# A nanobody against a Bacteroidales zinc ribbon protein

The target was a zinc ribbon domain-containing protein from Bacteroidales, and the sequence used may cover only one of its domains. The site lay toward the N-terminal end, where a loop met neighbouring helices.

Target sequence: MGEKENDMEQKFCQSCGMPLTNEILGTNTDGTLNEDYCIYCYKDGKFAQDMTMEQMIDHCAQFTDEINKQSGQNLTQEQAKDMMRQFFPHLKRWKNRLVMFIAILTYKKPLSEVDNYLSAHREYLAKHYAIGDFITSGPQIPRIGGVIMIKANNREAVDAIISEDPFHINDIANYQIVEFTPTMFCNEELKTIL

Starting nanobody: DVQLVESGGGLVQPGGSLRLSCAASGRSISRYGMGWFRQAPGKEREFVVAIDWKGETLDAVSLEGRFTISRDNAKNTVYLQINSLRPEDTAVYYCASWPSGGNSFAGILWGRLYWGQGTLVTVSS

Structure prediction before any mutation:
């Protein structure tokens, strides 16, 4: 009995999460309004900038003060990013996007010391292959390190997986992580596996 | 305005389970997003789980699926089931509600949040 239906009609941009109003709706290729995205994200039937979800989160976190004013919260930028990492994967732009990671290992120790941990490292690899985290891996040529192709939802998941690696635990290697979206495949079977 | 009252907190042993309730009054929750947050001593409030008005859920990955939210719109109530309790789960647990349009949880960030007063959960060995 004092409840208003209009409170239930608030929509949010499916790219950046901001509240949508008629004044800031995006536009389709034919000039009609798009009710899923704001004009800052989507214009003329395409996204204004080709960025990763994490890049969008970093950008939106610069507006944490505005978020707090509108929502009545008192978030720090890091807290706002953490919340966005939870919610953005459910937005239409980011939902079901295929994300892959490449871990490039560079050894910090002589190969003799690396070899002391190799058996434990291989057990770690076997564990993650079995649960579907790792697609392929191998030594670099020349053998200055290794490469691991990882299937994970985000960088935080990759960091957790890496923290279990005996090479990480024992400071055997440095890790460089590359995130990418697979868009081209040699066949449909490979696409299905990823 | 909606008013949210949590209950069901208390002292529990590690490995135990606990069910929290959040009773809403002043407004039907049937068309709102609902969720649970927690604040451990000396720490910032953090997100635990959310449920949208259609019943789809979102949980914090770090909680390993141990927290399950459910809603009973007929009773205007939201529940939090906590399993396999650990000492680090000790916190004040808060119920929250926010406007939700369609399949978006973005309202939890940008929308006006309404908070309950909290209920204390203590997990001690």
């Amino acid at each position: 009995m004092g409840e208003k239906e209009n409170d239930m009609e608030q929509k949010f941009c499916q790219s950046c999460g901001m509240p949508l109003t008629n004044e800031i709706l995006g536009t389709n290729t034919d000039g009609t309004l798009n009710e899923d995205y704001c004009i800052y994200c989507y214009k003329d039937g395409k996204f204004a900038q080709d960025m990763t979800m994490e890049q969008m989160i970093d950008h939106c976190a610069q507006f944490t003060d505005e978020i707090n004013k509108q929502s009545g919260q008192n978030l720090t930028q890091e807290q706002a990013k953490d919340m966005m990492r939870q919610f953005f994967p459910h937005l239409k732009r980011w939902k079901n996007r295929l994300v892959m990671f490449i871990a490039i290992l560079t050894y910090k120790k002589p190969l003799s010391e690396v070899d002391n941990y190799l058996s434990a490292h291989r057990e770690y690899l076997a564990k993650h292959y079995a649960i579907g985290d790792f697609i392929t891996s191998g030594p670099q040529i020349p053998r200055i390190g290794g490469v691991i192709m990882i299937k994970a939802n985000n960088r935080e998941a990759v960091d957790a997986i890496i923290s279990e690696d005996p090479f990480h635990i024992n400071d055997i290697a440095n890790y460089q992580i590359v995130e990418f979206t697979p868009t081209m495949f040699c066949n449909e079977e490979l696409k299905t596996i990823l | 305005d909606v008013q949210l009252v949590e209950s069901g907190g208390g002292l529990v042993q590690p490995g135990g389970s606990l069910r929290l309730s959040c009773a809403a009054s002043g407004r039907s929750i049937s068309r709102y997003g609902m969720g649970w947050f927690r604040q451990a001593p000396g720490k910032e409030r953090e997100f635990v789980v959310a449920i949208d008005w259609k019943g789809e859920t979102l949980d914090a990955v770090s909680l390993e699926g141990r927290f399950t939210i459910s809603r009973d719109n007929a009773k205007n109530t939201v529940y939090l089931q906590i399993n396999s309790l650990r000492p680090e789960d000790t916190a004040v647990y808060y119920c929250a509600s926010w406007p939700s349009g369609g399949n978006s949880f973005a309202g939890i960030l940008w929308g006006r949040l309404y908070w309950g007063q909290g209920t204390l959960v203590t997990v001690s060995s």

Residues are numbered sequentially along each chain, without an antibody numbering scheme. All structures and outcomes described here were computed, and none was measured in a laboratory.

At the start, the binder's CDR3 spanned the target loop around Phe12 and Gly17 and the helices bearing Ile67, Met83 and Phe87. Binder Leu58 in CDR2 and Phe47 in the framework lay against target Gln86 and Phe87. Each step altered the working design, the best one found so far, and was compared with it.

## CDR2 and CDR3 at the rim of the site

The first step, R112P in CDR3, was predicted to strengthen binding. Binder Arg112 had only grazed target Gln70 and Ser71, and proline kept just the light touch on Gln70. Elsewhere, binder Ala106 reached target Phe87 and binder Leu109 reached target Ala80, while the binder's Phe47 and Ile108 lost contacts. Since proline restricts the backbone, the benefit may have come from steadying the loop. The substitution entered the working design.

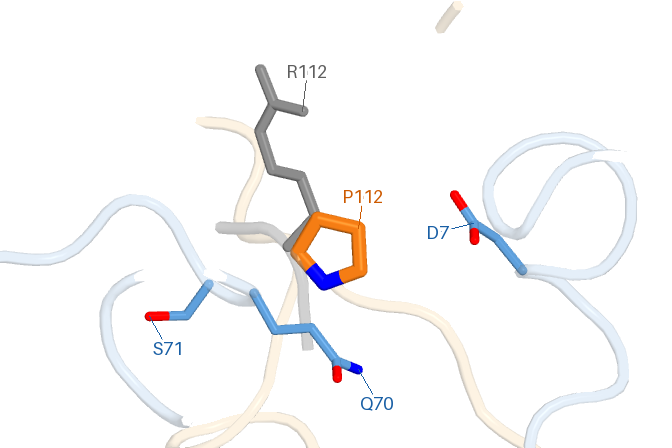
R112P near target Asp7, Gln70 and Ser71, with the old side chain in gray, the new one in orange and target residues in blue. Only one of the repeated predictions is pictured each time, with dashes for its possible hydrogen bonds; the discussion ignores those that don't recur across predictions.

With G55D in CDR2, the modelled interaction stayed about the same. Neither glycine nor aspartate made lasting contact with the target, so the added charge apparently had nothing to attract or repel. The working design kept Gly55.

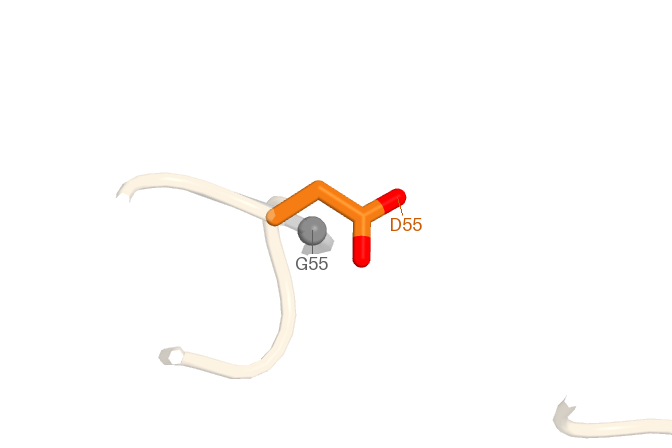
G55D, with no target residue close enough to be drawn.

L58Y/P99N, in CDR2 and CDR3, was predicted to impair binding severely. Binder Leu58 had rested against target Gln86 and Phe87, while binder Pro99 brushed target Met8, Gln10 and Phe12. The variant could not be placed reliably on the target. Tyrosine may have fitted poorly, or losing proline may have loosened CDR3, but the two effects could not be separated. Neither substitution was kept.

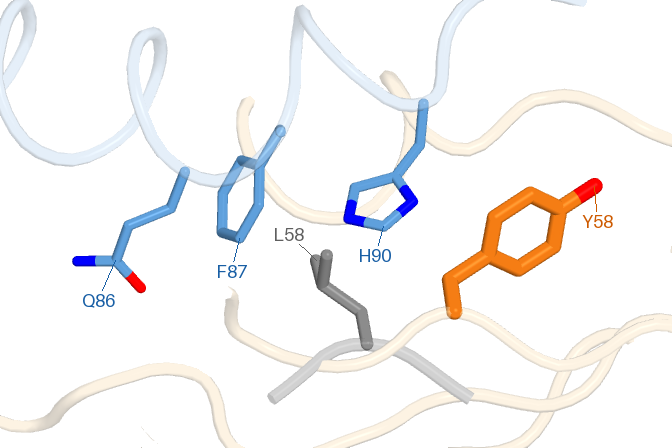
L58Y beside target Gln86, Phe87 and His90.

G101S in CDR3 was predicted to weaken binding. Binder Gly101 had formed a backbone-to-backbone hydrogen bond with target Gln10, whereas serine merely skimmed Gln10 and Lys11. Contacts of binder Ala106 with target Phe87 and of binder Ile108 with target Met83 also disappeared. Glycine can adopt backbone angles that other residues resist, which may have suited this part of the loop, and it was retained.

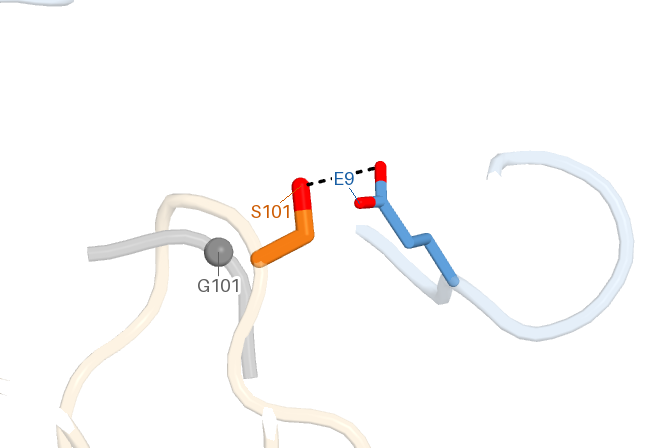
G101S near target Glu9, with the old binder laid onto the new pose.

## CDR3 between the target's loop and helices

The modelled interaction got weaker with W110F/P112N, both in CDR3. Binder Trp110 had lain against target Met18, Pro19, Ile67 and Gln70, with hydrogen bonds to the backbones of Gly17 and Ser71. Phenylalanine kept Ile67 and met Phe12, Gly17, Met84 and Phe88, but made neither bond. Asn112 grazed target Gln70 as proline had, and binder Leu109 lost its backbone bond to target Gln73. The missing indole NH and the freer backbone at 112 were both plausible causes, and the pair was discarded.

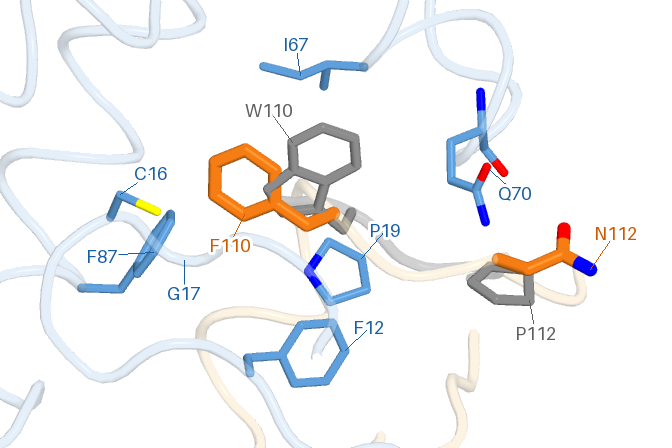
W110F/P112N with target Phe12, Cys16, Gly17, Pro19, Ile67, Gln70 and Phe87.

A106S/Y114L, also in CDR3, was predicted to improve binding. Binder Ala106 had touched target Phe12, Gly17 and Phe87. Serine gave up Phe87 but kept the others and added a hydrogen bond to the Gly17 backbone, as a small hydroxyl-bearing side chain can do in a confined space. The binder's Phe47 and Ile108 now reached target Phe87, and its Ser104 reached target Phe12. Position 114 had no persistent contact before or after. The new bond offered a likely explanation, although neither substitution was tested alone. Both were carried forward.

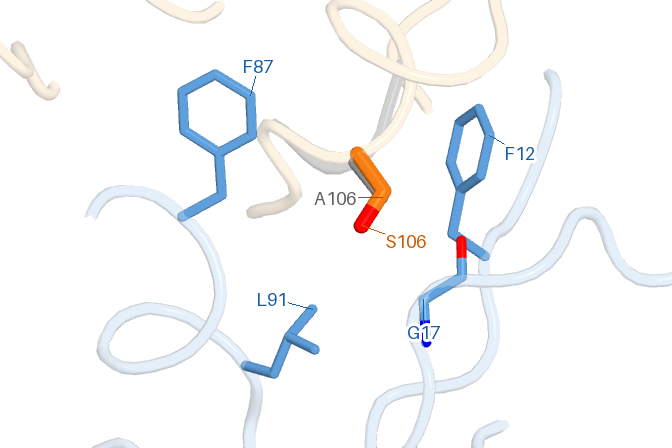
A106S among target Phe12, Gly17, Phe87 and Leu91.

The next step, G111D in CDR3, was predicted to be advantageous. Glycine had lightly touched target Gln70 and Ser71, and aspartate touched Ser71 and Gln73 just as lightly. Binder Ser100 gained contact with target Phe12, binder Ser106 met target Phe87, and binder Phe47 moved from Phe87 to Met83. Meanwhile, the binder lost the Gly101 backbone bond and the Ser104 contact. These exchanges did not clearly explain the gain. Asp111 joined the working design.

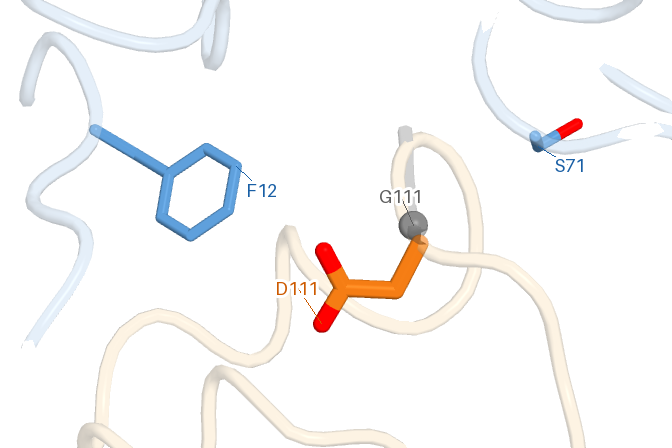
G111D with target Phe12 and Ser71.

L113A in CDR3 was predicted to weaken binding greatly. Binder Leu113 had leaned on target Gln73, which alanine no longer reached, and the nanobody settled in a different position. Binder Ser106 lost its bond to target Gly17 and its contact with Phe87, despite new contacts at binder Ile108 and Leu109. The longer side chain may have braced the whole loop, so leucine stayed.

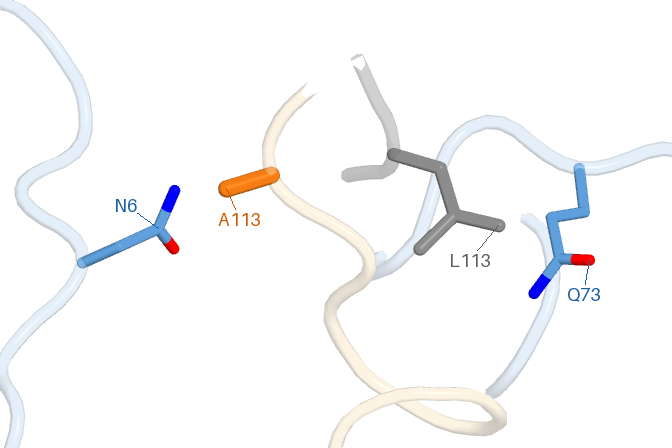
L113A with target Asn6 and Gln73.

## CDR3 against the helix from Met83 to His90

G107S/I108K in CDR3 was predicted to be highly damaging. Binder Gly107 had skirted target Phe12, while binder Ile108 lay against target Met83 and bonded to Gln73 through its backbone. No dependable arrangement emerged for the variant. A charge beside methionine could have been costly, as could a side chain in place of glycine, so neither could be blamed alone. Both were dropped.

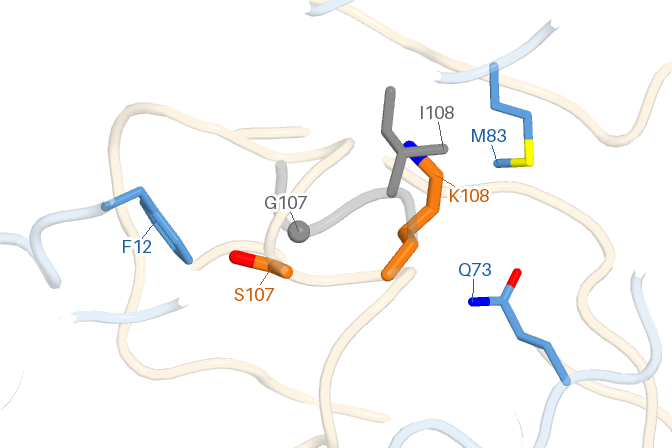
G107S/I108K with target Phe12, Gln73 and Met83.

With F105L in CDR3, the modelled interaction got much weaker. Binder Phe105 had covered both Phe87 and His90 of the target, but leucine reached only Phe87. New contacts at binder Asn103, Ser104 and Leu109 did not compensate, and binder Ser100 lost target Phe12. Hydrophobicity alone seemed insufficient where a broad, flat ring had engaged aromatic neighbours. Phenylalanine was kept.

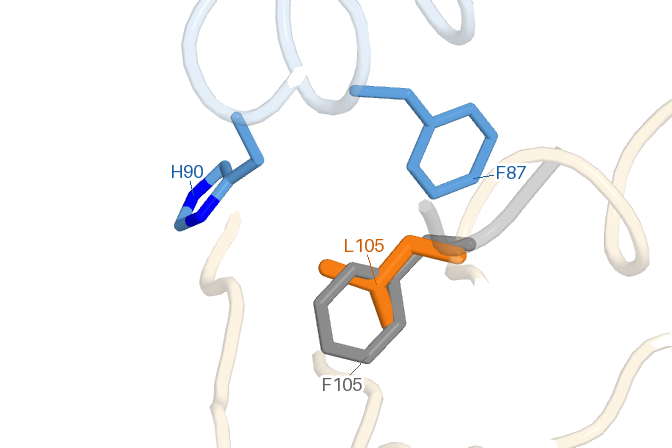
F105L beside target Phe87 and His90.

F105K was predicted to impair binding sharply. The contacts of binder Phe105 with target Phe87 and His90 gave way to a complex too uncertain to interpret. Lysine can lie against aromatic rings, but its flexible, charged chain was presumably a poor replacement for a rigid aromatic face. It was not adopted.

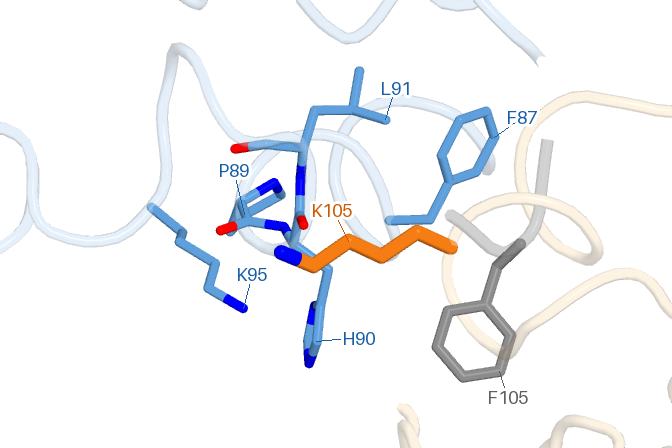
F105K, laid onto the earlier design's pose, with target Phe87, Pro89, His90, Leu91 and Lys95.

L109R in CDR3 was predicted to weaken binding severely. Binder Leu109 had nestled among target Met83, Met84 and Phe87, with its backbone hydrogen-bonded to Gln73. With arginine, the nanobody had no well-defined placement. A long, charged side chain probably suited this nonpolar pocket poorly, and the working design was unchanged.

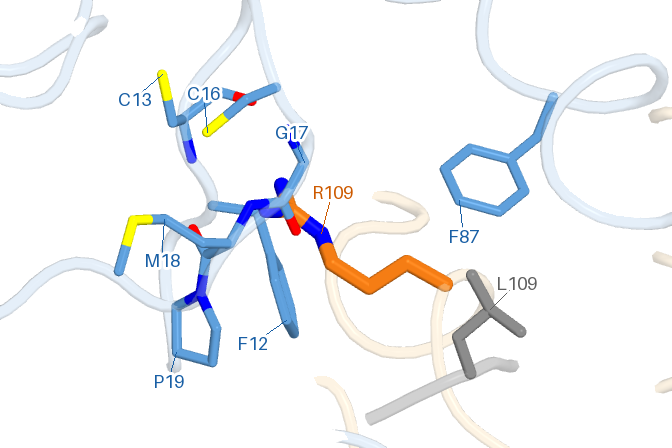
L109R, laid onto the earlier design's pose, with target Phe12, Cys13, Cys16, Gly17, Met18, Pro19 and Phe87.

Under L109W, the modelled interaction became far weaker. Tryptophan preserved the hydrophobic character of binder Leu109, yet no trustworthy structure showed it taking over the contacts with target Met83, Met84 and Phe87. Together with the arginine result, this suggested a pocket with little room beyond leucine, which remained in place.

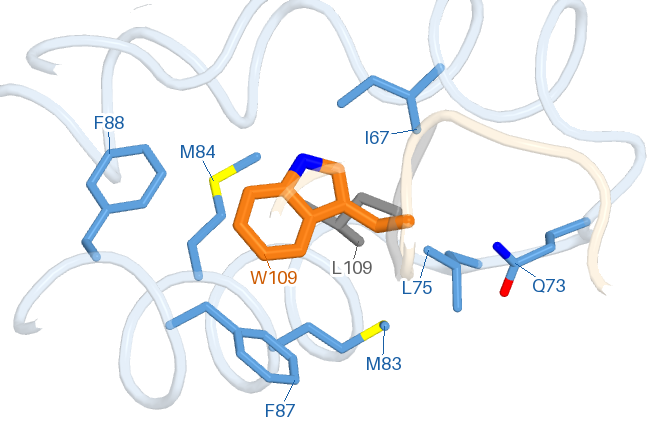
L109W among target Ile67, Gln73, Leu75, Met83, Met84, Phe87 and Phe88.

## Binder residues around target Phe87

S106I in CDR3 was predicted to impair binding. Isoleucine kept serine's contacts with target Phe12 and Phe87 and also lay against Gly17 and Phe88, but the hydrogen bond to the Gly17 backbone vanished. The binder's Phe47 and Ile108 shifted from target Met83 to Phe87, its Leu58 lost target Gln86, and its Glu44 reached target Gln79. The extra nonpolar surface apparently did not repay the lost bond and the rearrangement. Serine was retained.

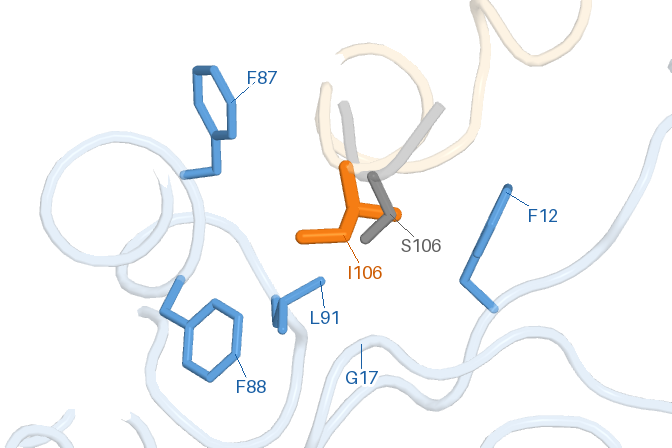
S106I among target Phe12, Gly17, Phe87, Phe88 and Leu91.

I108L in CDR3 was predicted to be very damaging. Leucine preserved the backbone bond to target Gln73 but lost isoleucine's contact with Met83. Binder Phe105 also slipped off target His90, while binder Leu109 gained target Ile67. The two isomers differ in where they branch, so isoleucine's shape may have both fitted Met83 and positioned the loop. The working design kept Ile108.

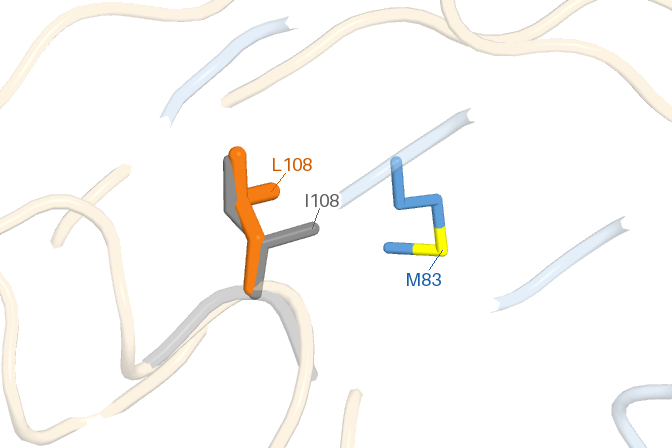
I108L beside target Met83.

The modelled interaction got much weaker with D59N/F105G, in CDR2 and CDR3. Binder position 59 traded a faint contact with target Gln86 for one with His90. Glycine at 105 lost target His90 and scarcely reached Phe87, though binder Leu109 gained target Ile67. Given the other variants at 105, removal of the ring was the likelier cause, but a contribution from D59N could not be excluded. The pair was set aside.

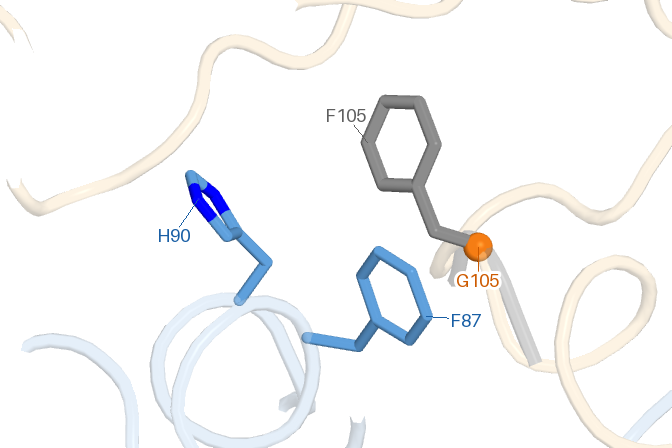
F105G beside target Phe87 and His90.

L58S/D111L, in CDR2 and CDR3, was predicted to weaken binding greatly. Binder Leu58 had rested against target Gln86 and Phe87, and binder Asp111 had brushed target Ser71 and Gln73. The variant's position on the target was unresolved. Serine may have offered too little nonpolar surface, or leucine may have suited the polar rim poorly. Neither was isolated, and neither was kept.

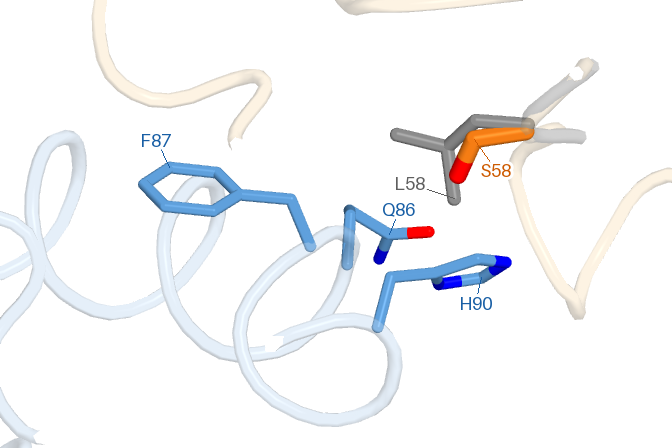
L58S, laid onto the earlier design's pose, with target Gln86, Phe87 and His90.

## The interface as a whole

The best design overall carried A106S/G111D/R112P/Y114L. It was predicted to bind far more strongly than the starting nanobody, and its interface was modelled with confidence.

Final nanobody: DVQLVESGGGLVQPGGSLRLSCAASGRSISRYGMGWFRQAPGKEREFVVAIDWKGETLDAVSLEGRFTISRDNAKNTVYLQINSLRPEDTAVYYCASWPSGGNSFSGILWDPLLWGQGTLVTVSS

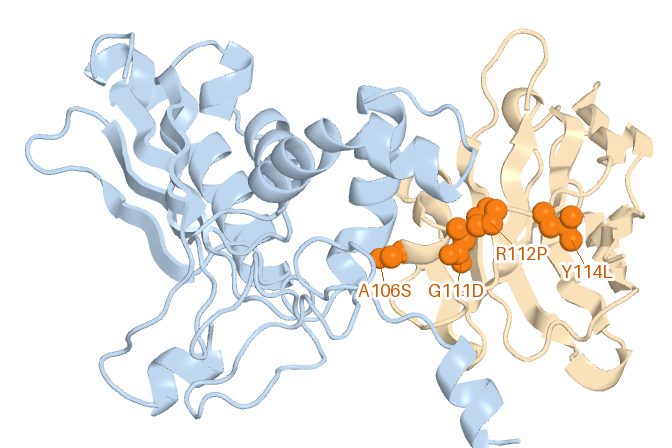
The final complex, with the target in pale blue, the binder in pale orange and the side chains that differ from the start as orange spheres.

The predictions favored a CDR3 closely fitted to the target's hydrophobic surface. On the binder, this meant an aromatic ring at 105 against target Phe87 and His90, isoleucine at 108 against Met83, leucine at 109 among Met83, Met84 and Phe87, and leucine at 113 against Gln73. Small, hydrogen-bonding serine was preferred to isoleucine at 106, beside target Gly17. Binder Trp110 and Leu58 also carried the interface and appeared worth keeping, although each was changed only in paired substitutions. At the rim, the predictions favored glycine at binder position 101, aspartate at 111 and proline at 112.

They disfavored charged replacements at binder positions 105 and 109, extra bulk at 106 and 109, and smaller side chains at 105 and 113. Even exchanges between hydrophobic residues were predicted to be costly at 105, 108 and 109, suggesting that this target required the matching shape as well as nonpolar character.